The target was CcdB from Acetobacteraceae, a member of a toxin family best known for poisoning bacterial DNA gyrase.

Target sequence: MARLDVYPMPGKRRAGYVVDVQAELLSKLATRMVVPLIPASDAPPPISELNPIIEIQDVPHVFLTQALASIPVSELRKPICSIDTHHDSITRALDVLFVGF

The binder was a nanobody (VHH) of 115 residues, starting from this sequence: EVQLVESGGGLVQTGDSLRLSCAASGSSFSEMVAAWFRQAPGKQRELVARVDIDGGANYADFAKVRFTISRDTAKQTVYLQMSSLRPEDTAVYYCAVWSEYSAYWGQGTQVTVSS

The predicted pose of the binder on its target:
Amino acid sequence: MARLDVYPMPGKRRAGYVVDVQAELLSKLATRMVVPLIPASDAPPPISELNPIIEIQDVPHVFLTQALASIPVSELRKPICSIDTHHDSITRALDVLFVGF
Amino acid sequence: EVQLVESGGGLVQTGDSLRLSCAASGSSFSEMVAAWFRQAPGKQRELVARVDIDGGANYADFAKVRFTISRDTAKQTVYLQMSSLRPEDTAVYYCAVWSEYSAYWGQGTQVTVSS
């Protein structure tokens, strides 16, 4: 389980994924902070640098930073991929959410 | 700030070919990934094919043999050449483009394939 690993959306019927955005230093906690990745066809229009577009298996998804949530580690199954190549845009999005710049 | 208009849909028969066009207006088309999606009644929108800014193309499994995506950057247009059409290809076909922070969709063009 690593930061920027991508998991199937927890629950029964949601399209999309969640991205683990929690620091590795905090890997012993019982929960992980995650951000949804919603298929762009189903997502609200992206808001500038708050919502980067990230492709998963060739399909554009919105990184919906404002929907950041905590979930139990038990909800995170096998990751399907990593988006560590997007670490700059994801870090920027989290900065926009928490700091505004 | 990109507007997309699809054209070329219509009613055709099984085995026919059809070429869809997607005209983009506005700036930045050459810097975006372009793609075709489709949505049949009662089904989710699904990727048909996509083409990168450098011209690399990827296809859904059902499209790999029968469909070809291409783009003309000078005309700001994306094409989908469809061959050997089948009734299960009946859907609304949507053009889409995206970059790191923007995504745009067309209104769709209906393709109906009769047996």
């Amino acid at each position: 389980m690593a930061r920027l690993d991508v998991y199937p959306m927890p629950g029964k019927r949601r399209a999309g994924y969640v991205v683990d955005v929690q620091a590795e230093l905090l890997s012993k906690l019982a929960t992980r902070m995650v951000v949804p990745l919603i298929p762009a066809s189903d997502a609200p229009p992206p808001i500038s640098e708050l919502n980067p577009i990230i492709e998963i298996q060739d399909v554009p998804h919105v990184f919906l930073t404002q929907a950041l949530a905590s979930i139990p580690v038990s909800e995170l199954r096998k990751p399907i991929c990593s988006i560590d190549t997007h670490h700059d845009s994801i870090t920027r999005a989290l900065d926009v959410l928490f700091v505004g710049f | 700030e990109v507007q997309l208009v699809e054209s070329g849909g219509g009613l055709v028969q099984t085995g026919d070919s059809l070429r869809l066009s997607c005209a983009a207006s506005g700036s930045s088309f050459s810097e975006m990934v372009a793609a075709w999606f489709r949505q049949a009644p009662g089904k989710q929108r699904e990727l048909v094919a996509r083409v990168d800014i450098d011209g690399g193309a990827n296809y859904a499994d059902f499209a790999k043999v029968r469909f070809t995506i291409s783009r003309d950057t000078a005309k700001q247009t994306v094409y989908l050449q469809m061959s050997s059409l089948r009734p299960e290809d009946t859907a609304v076909y949507y053009c889409a483009v995206w970059s790191e922070y923007s995504a745009y969709w067309g209104q769709g063009t209906q393709v109906t394939v009769s047996s």

Residues are numbered sequentially along each chain, without an antibody numbering scheme. The site on the target included A40 and S41 in a helix, I53, E55 and P60 in strands, and the loop residues S48, E49, P52 and D58.

In the starting model, the binder's CDR3 loop placed W98 against target I53, E55 and P60, with a hydrogen bond to E55. Binder E100 formed a backbone-to-backbone hydrogen bond with target I53, and binder Y101 lay against target S48, E49 and P52. From CDR2, R50 made salt bridges with target E55 and D58. The framework also took part: F37 met target P60, R45 met S41, L47 met D58, and W105 covered A40 and S41.

All structures and binding outcomes here were computed, and none was measured. Each variant was made from the best design so far, called the working design, and compared with it.

## Variant 1: Y101R

With Y101R, predicted affinity for the target worsened. The CDR3 tyrosine had rested against target S48, E49 and P52, whereas arginine only grazed P46 and I53. Binder E100 gained a hydrogen bond to target S89, but this apparently could not make up for losing the ring's fit against the loop. Tyrosine was retained.

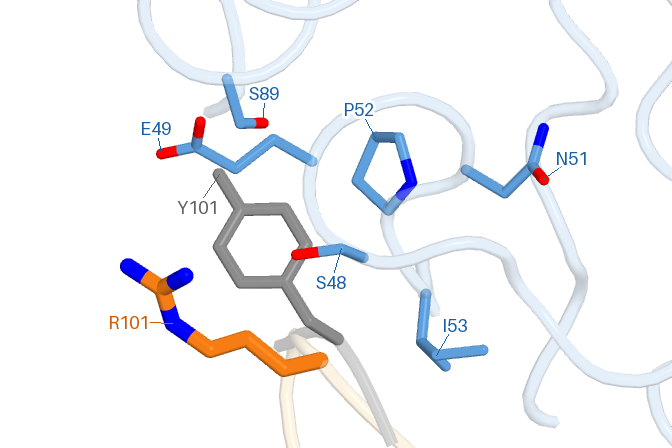
Y101R is shown with the old side chain in gray, the new one in orange, and target residues including S48, E49, P52 and I53 in blue. Dashes in these pictures mark polar contacts in a single prediction; some don't hold up in repeat predictions, and the text doesn't count them.

## Variant 2: N58T

The modelled complex bearing N58T was likely about as tight as that of the working design. Asparagine and threonine, both small and polar, made only marginal contact with target D58 from this CDR2 position. The mutation was not kept.

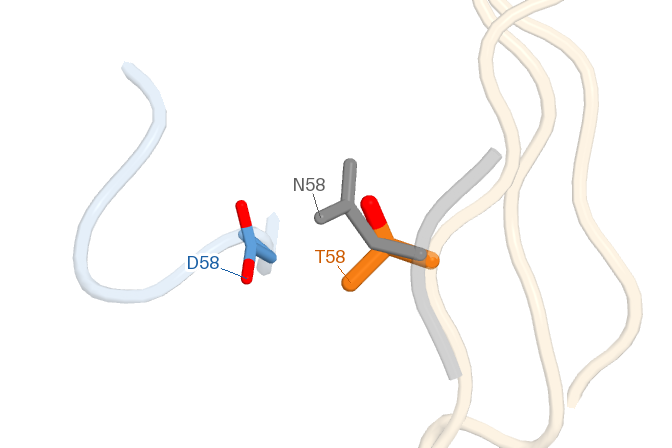
Binder mutation N58T is shown with target D58.

## Variant 3: Y101L

After Y101L, the binder was expected to lose affinity. Leucine still met target E49 but gave up the tyrosine's contacts with S48 and P52. A shorter, branched side chain probably could not cover this loop as a flat ring did, and the mutation was set aside.

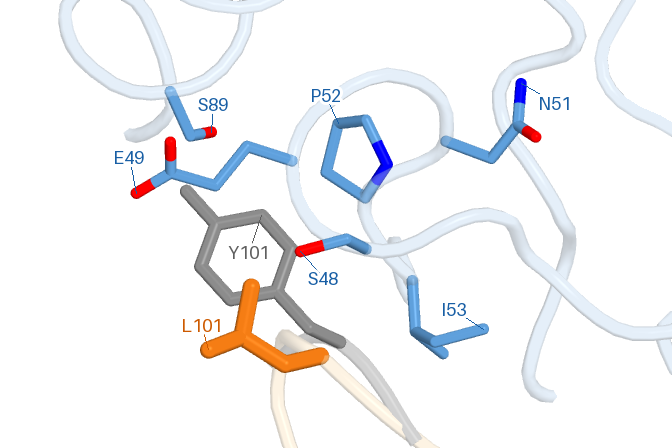
Y101L is shown with target residues including S48, E49 and P52.

## Variant 4: S102L

The S102L variant was predicted to be a worse binder than the working design. The CDR3 serine had brushed target P46 and I53, while leucine brushed only I53. Next door, binder Y101 lost its contact with target S48, suggesting that the added bulk disturbed the seating of CDR3. Serine stayed.

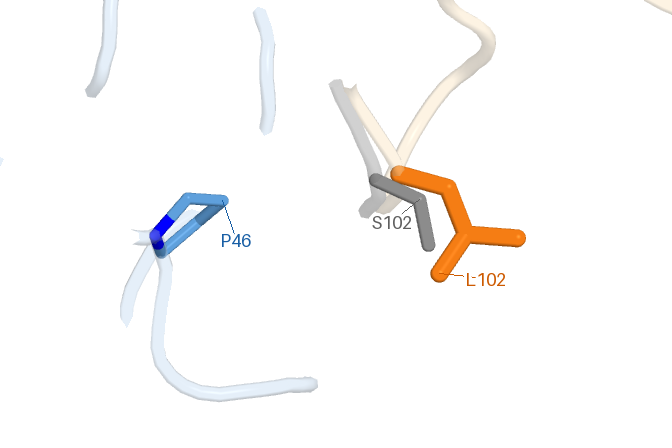
S102L is shown with target P46.

## Variant 5: G56N

Modelling suggested that G56N enhanced recognition of the target. Neither glycine nor asparagine made a consistent target contact from this CDR2 position, so the contacts did not explain the gain. Replacing a flexible glycine can steady a loop, although that remained conjecture here. G56N was carried forward in the working design.

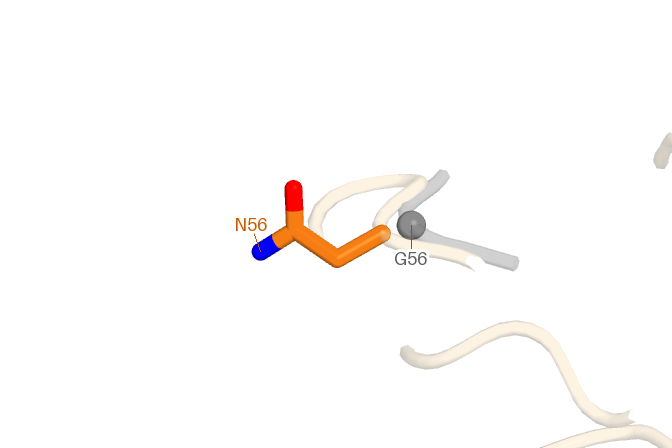
G56N is shown with no target residue close enough to be drawn.

## Variant 6: E100P

Given E100P, computed binding dropped. The backbone hydrogen bond between this CDR3 position and target I53 persisted, so no lost contact accounted for the result. Proline restricts backbone geometry and lacks an amide hydrogen, either of which may have suited the loop poorly. Glutamate was retained.

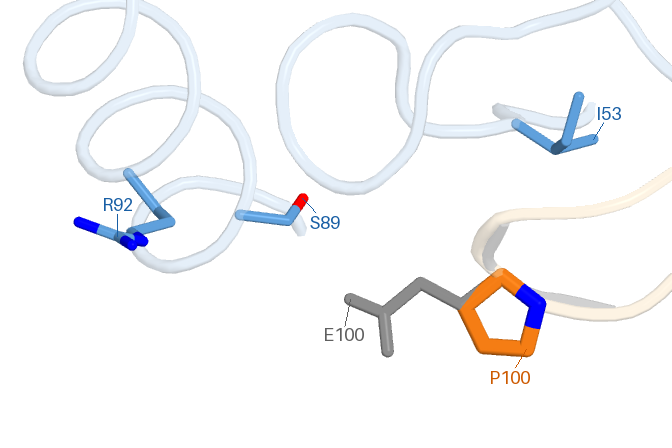
E100P is shown with target I53, S89 and R92.

## Variant 7: S102A

With S102A, predicted affinity was maintained. Serine lightly touched target I53 in the working design, and alanine lightly touched P46 and I53. The serine hydroxyl therefore seemed dispensable, but removing it brought no advantage and the working design was unchanged.

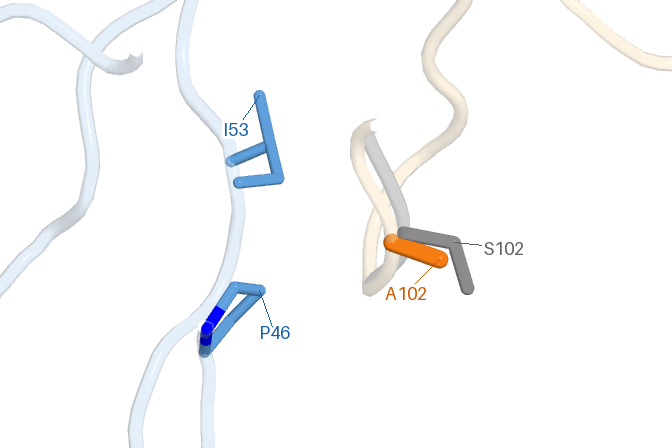
S102A is shown with target P46 and I53.

## Variant 8: S28G

The complex bearing S28G was predicted to be about as tight as before. This CDR1 position had no stable contact with the target as either serine or glycine, consistent with a small role in recognition. The mutation was not adopted.

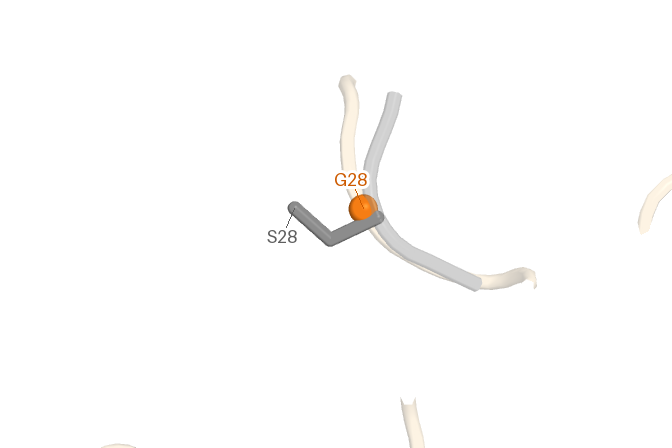
S28G is shown with no target residue near enough to appear.

## Variant 9: S102W

After S102W, the binder showed a large loss in predicted affinity. Despite its size, tryptophan only skimmed target I53, as serine had, although binder E100 gained a contact with target S89. These contacts did not explain the loss. Taken with leucine and alanine, the result suggested that bulk at position 102 was increasingly hard to accommodate. Serine was kept.

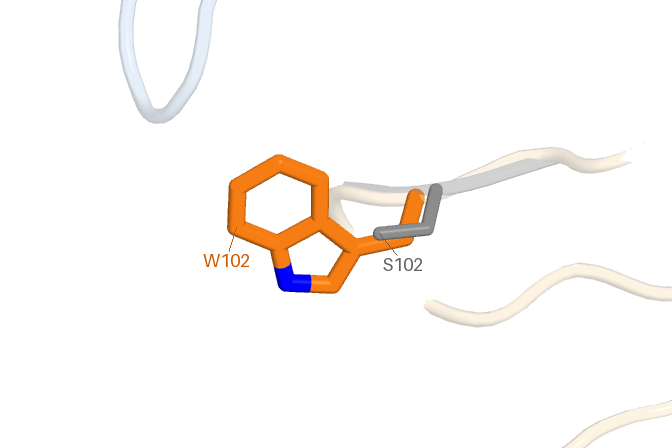
S102W is shown with no target residue within drawing distance.

## Variant 10: V33Y

The V33Y variant was computed to be a far worse binder than the working design. Both valine and tyrosine made only slight contact with target E55 from CDR1, but other contacts shifted. Binder F37 gained target V59, while binder L47 lost it, and binder N58 no longer sat against target D58. The large ring may have displaced neighboring parts of the binding surface. The mutation was discarded.

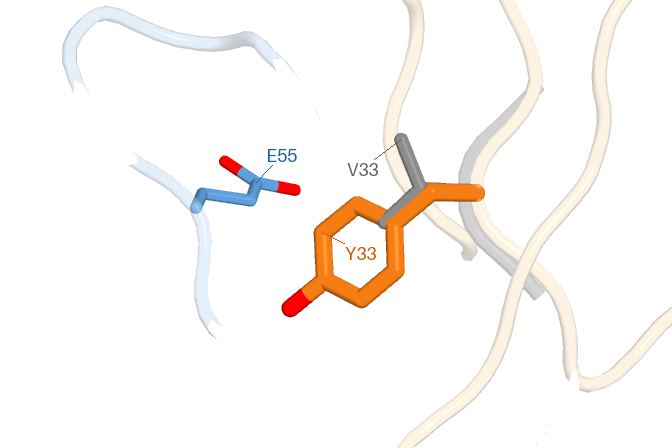
V33Y is shown with target E55.

## Variant 11: E100R

The model suggested that E100R made little difference to recognition. The backbone hydrogen bond to target I53 survived the reversal of charge. Together with the proline result, this implied that position 100 depended more on its backbone than on the charge of its side chain. The working design kept glutamate.

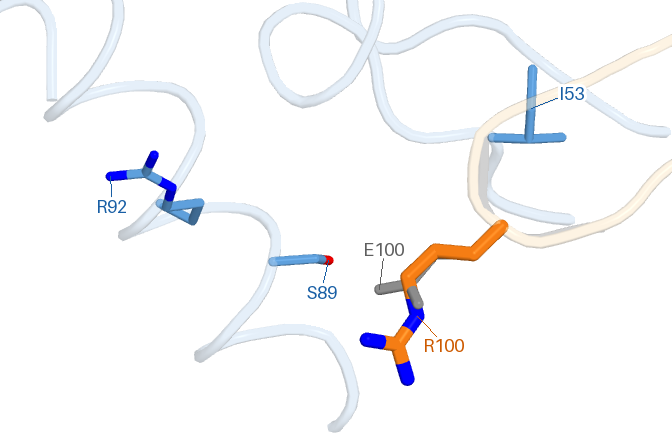
E100R is shown with target I53, S89 and R92.

## Variant 12: Y101L

Given Y101L, this time in the design carrying G56N, predicted binding dropped. Leucine again held on to target E49 while losing S48 and P52. A new hydrogen bond from binder E100 to target H86 apparently did not compensate, and tyrosine remained.

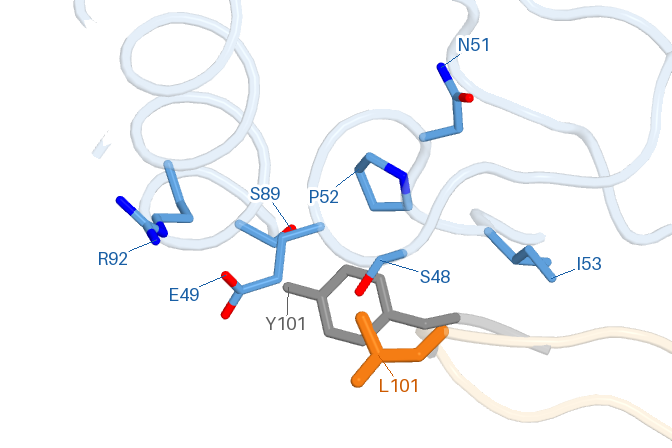
Y101L is shown with target residues including S48, E49, P52 and R92.

## Variant 13: Y101M

With Y101M, computed affinity worsened. The long, flexible methionine preserved the contacts with target S48 and E49 but not with P52. Aromatic rings often stack favorably against proline, and arginine, leucine and methionine had all lost this contact, making it a plausible reason for the preference for tyrosine. The mutation was not kept.

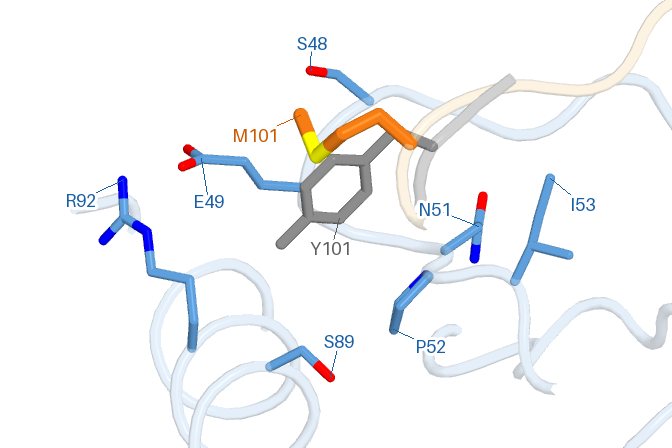
Y101M is shown with target residues including S48, E49 and P52.

## Variant 14: V33L

The modelled complex bearing V33L was likely looser than that of the working design. Leucine, like valine, scarcely reached target E55, so the contacts offered no explanation. Since the larger tyrosine had cost more, limited room around position 33 was a reasonable inference. Valine stayed.

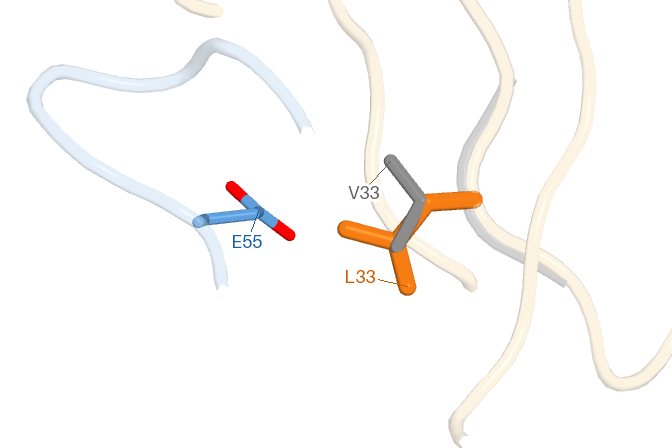
V33L is shown with target E55.

## Variant 15: A103V

After A103V, the binder was expected to gain affinity. The CDR3 alanine had only grazed target I53, whereas valine settled against A40 and P46. Its two extra methyl groups probably let it reach these small nonpolar residues and bury more surface. Unlike the larger side chains at positions 33 and 102, this one made firm contacts of its own. A103V joined G56N in the working design.

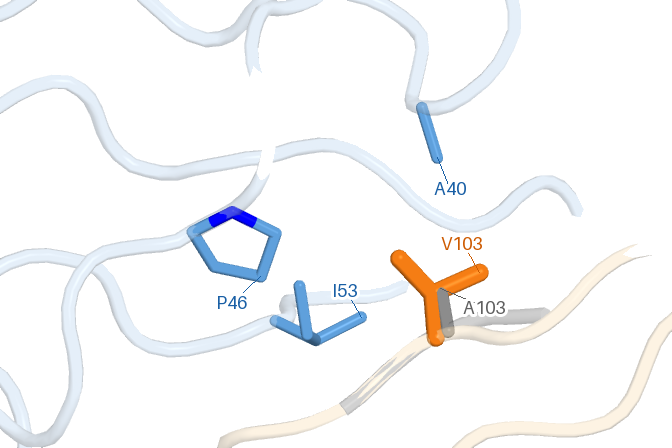
A103V is shown with target A40, P46 and I53.

## Variant 16: S102D

Given S102D, predicted binding stayed level. Aspartate made the same glancing contact with target I53 as serine. Tolerance of a small charged residue supported the idea that size mattered more than polarity here. The mutation was not carried forward.

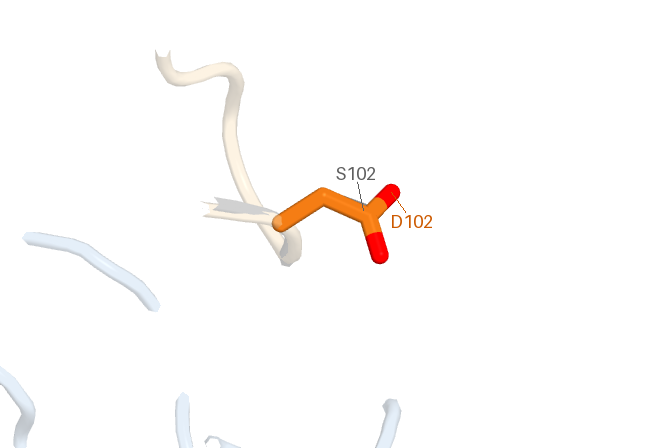
S102D is shown with no target residue close enough to be drawn.

## The resulting design

The best design carried G56N/A103V and had this sequence: EVQLVESGGGLVQTGDSLRLSCAASGSSFSEMVAAWFRQAPGKQRELVARVDIDGNANYADFAKVRFTISRDTAKQTVYLQMSSLRPEDTAVYYCAVWSEYSVYWGQGTQVTVSS

It was predicted to bind far better than the starting nanobody, although confidence in its modelled interface was only moderate.

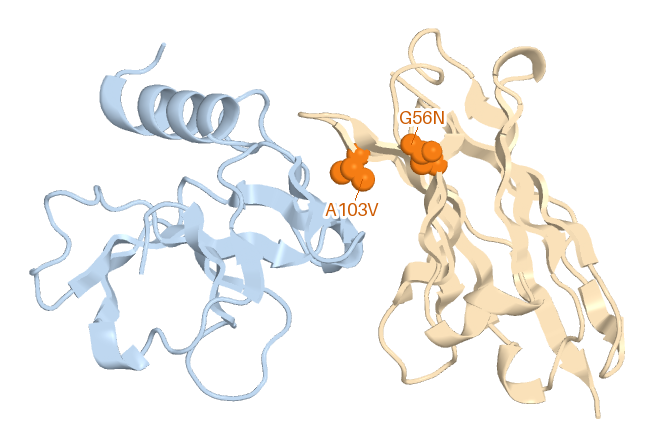
The whole final complex is shown with the target in pale blue, the binder in pale orange, and the side chains changed by G56N/A103V as orange spheres.

For this target, the predictions favored a binder with tyrosine at 101 to span target S48, E49 and P52, and a compact hydrophobic valine at 103 to meet A40 and P46. They also favored asparagine over glycine at 56, without any direct contact to explain it. Position 100 supplied a backbone hydrogen bond to target I53 and accepted either glutamate or arginine.

The rest of the modelled interface paired the positive binder R50 with acidic target E55 and D58, and aromatic binder W98 with target I53, E55 and P60. Binder N58 and the framework residues F37, R45, L47 and W105 added packing around them. Of these, only N58 was mutated, so the needs of the others were inferred from structure alone.

The predictions disfavored replacing the ring at 101 with arginine, leucine or methionine, placing proline at 100, and enlarging V33. At 102 they favored staying small, with serine, alanine or aspartate, and avoiding leucine and especially tryptophan.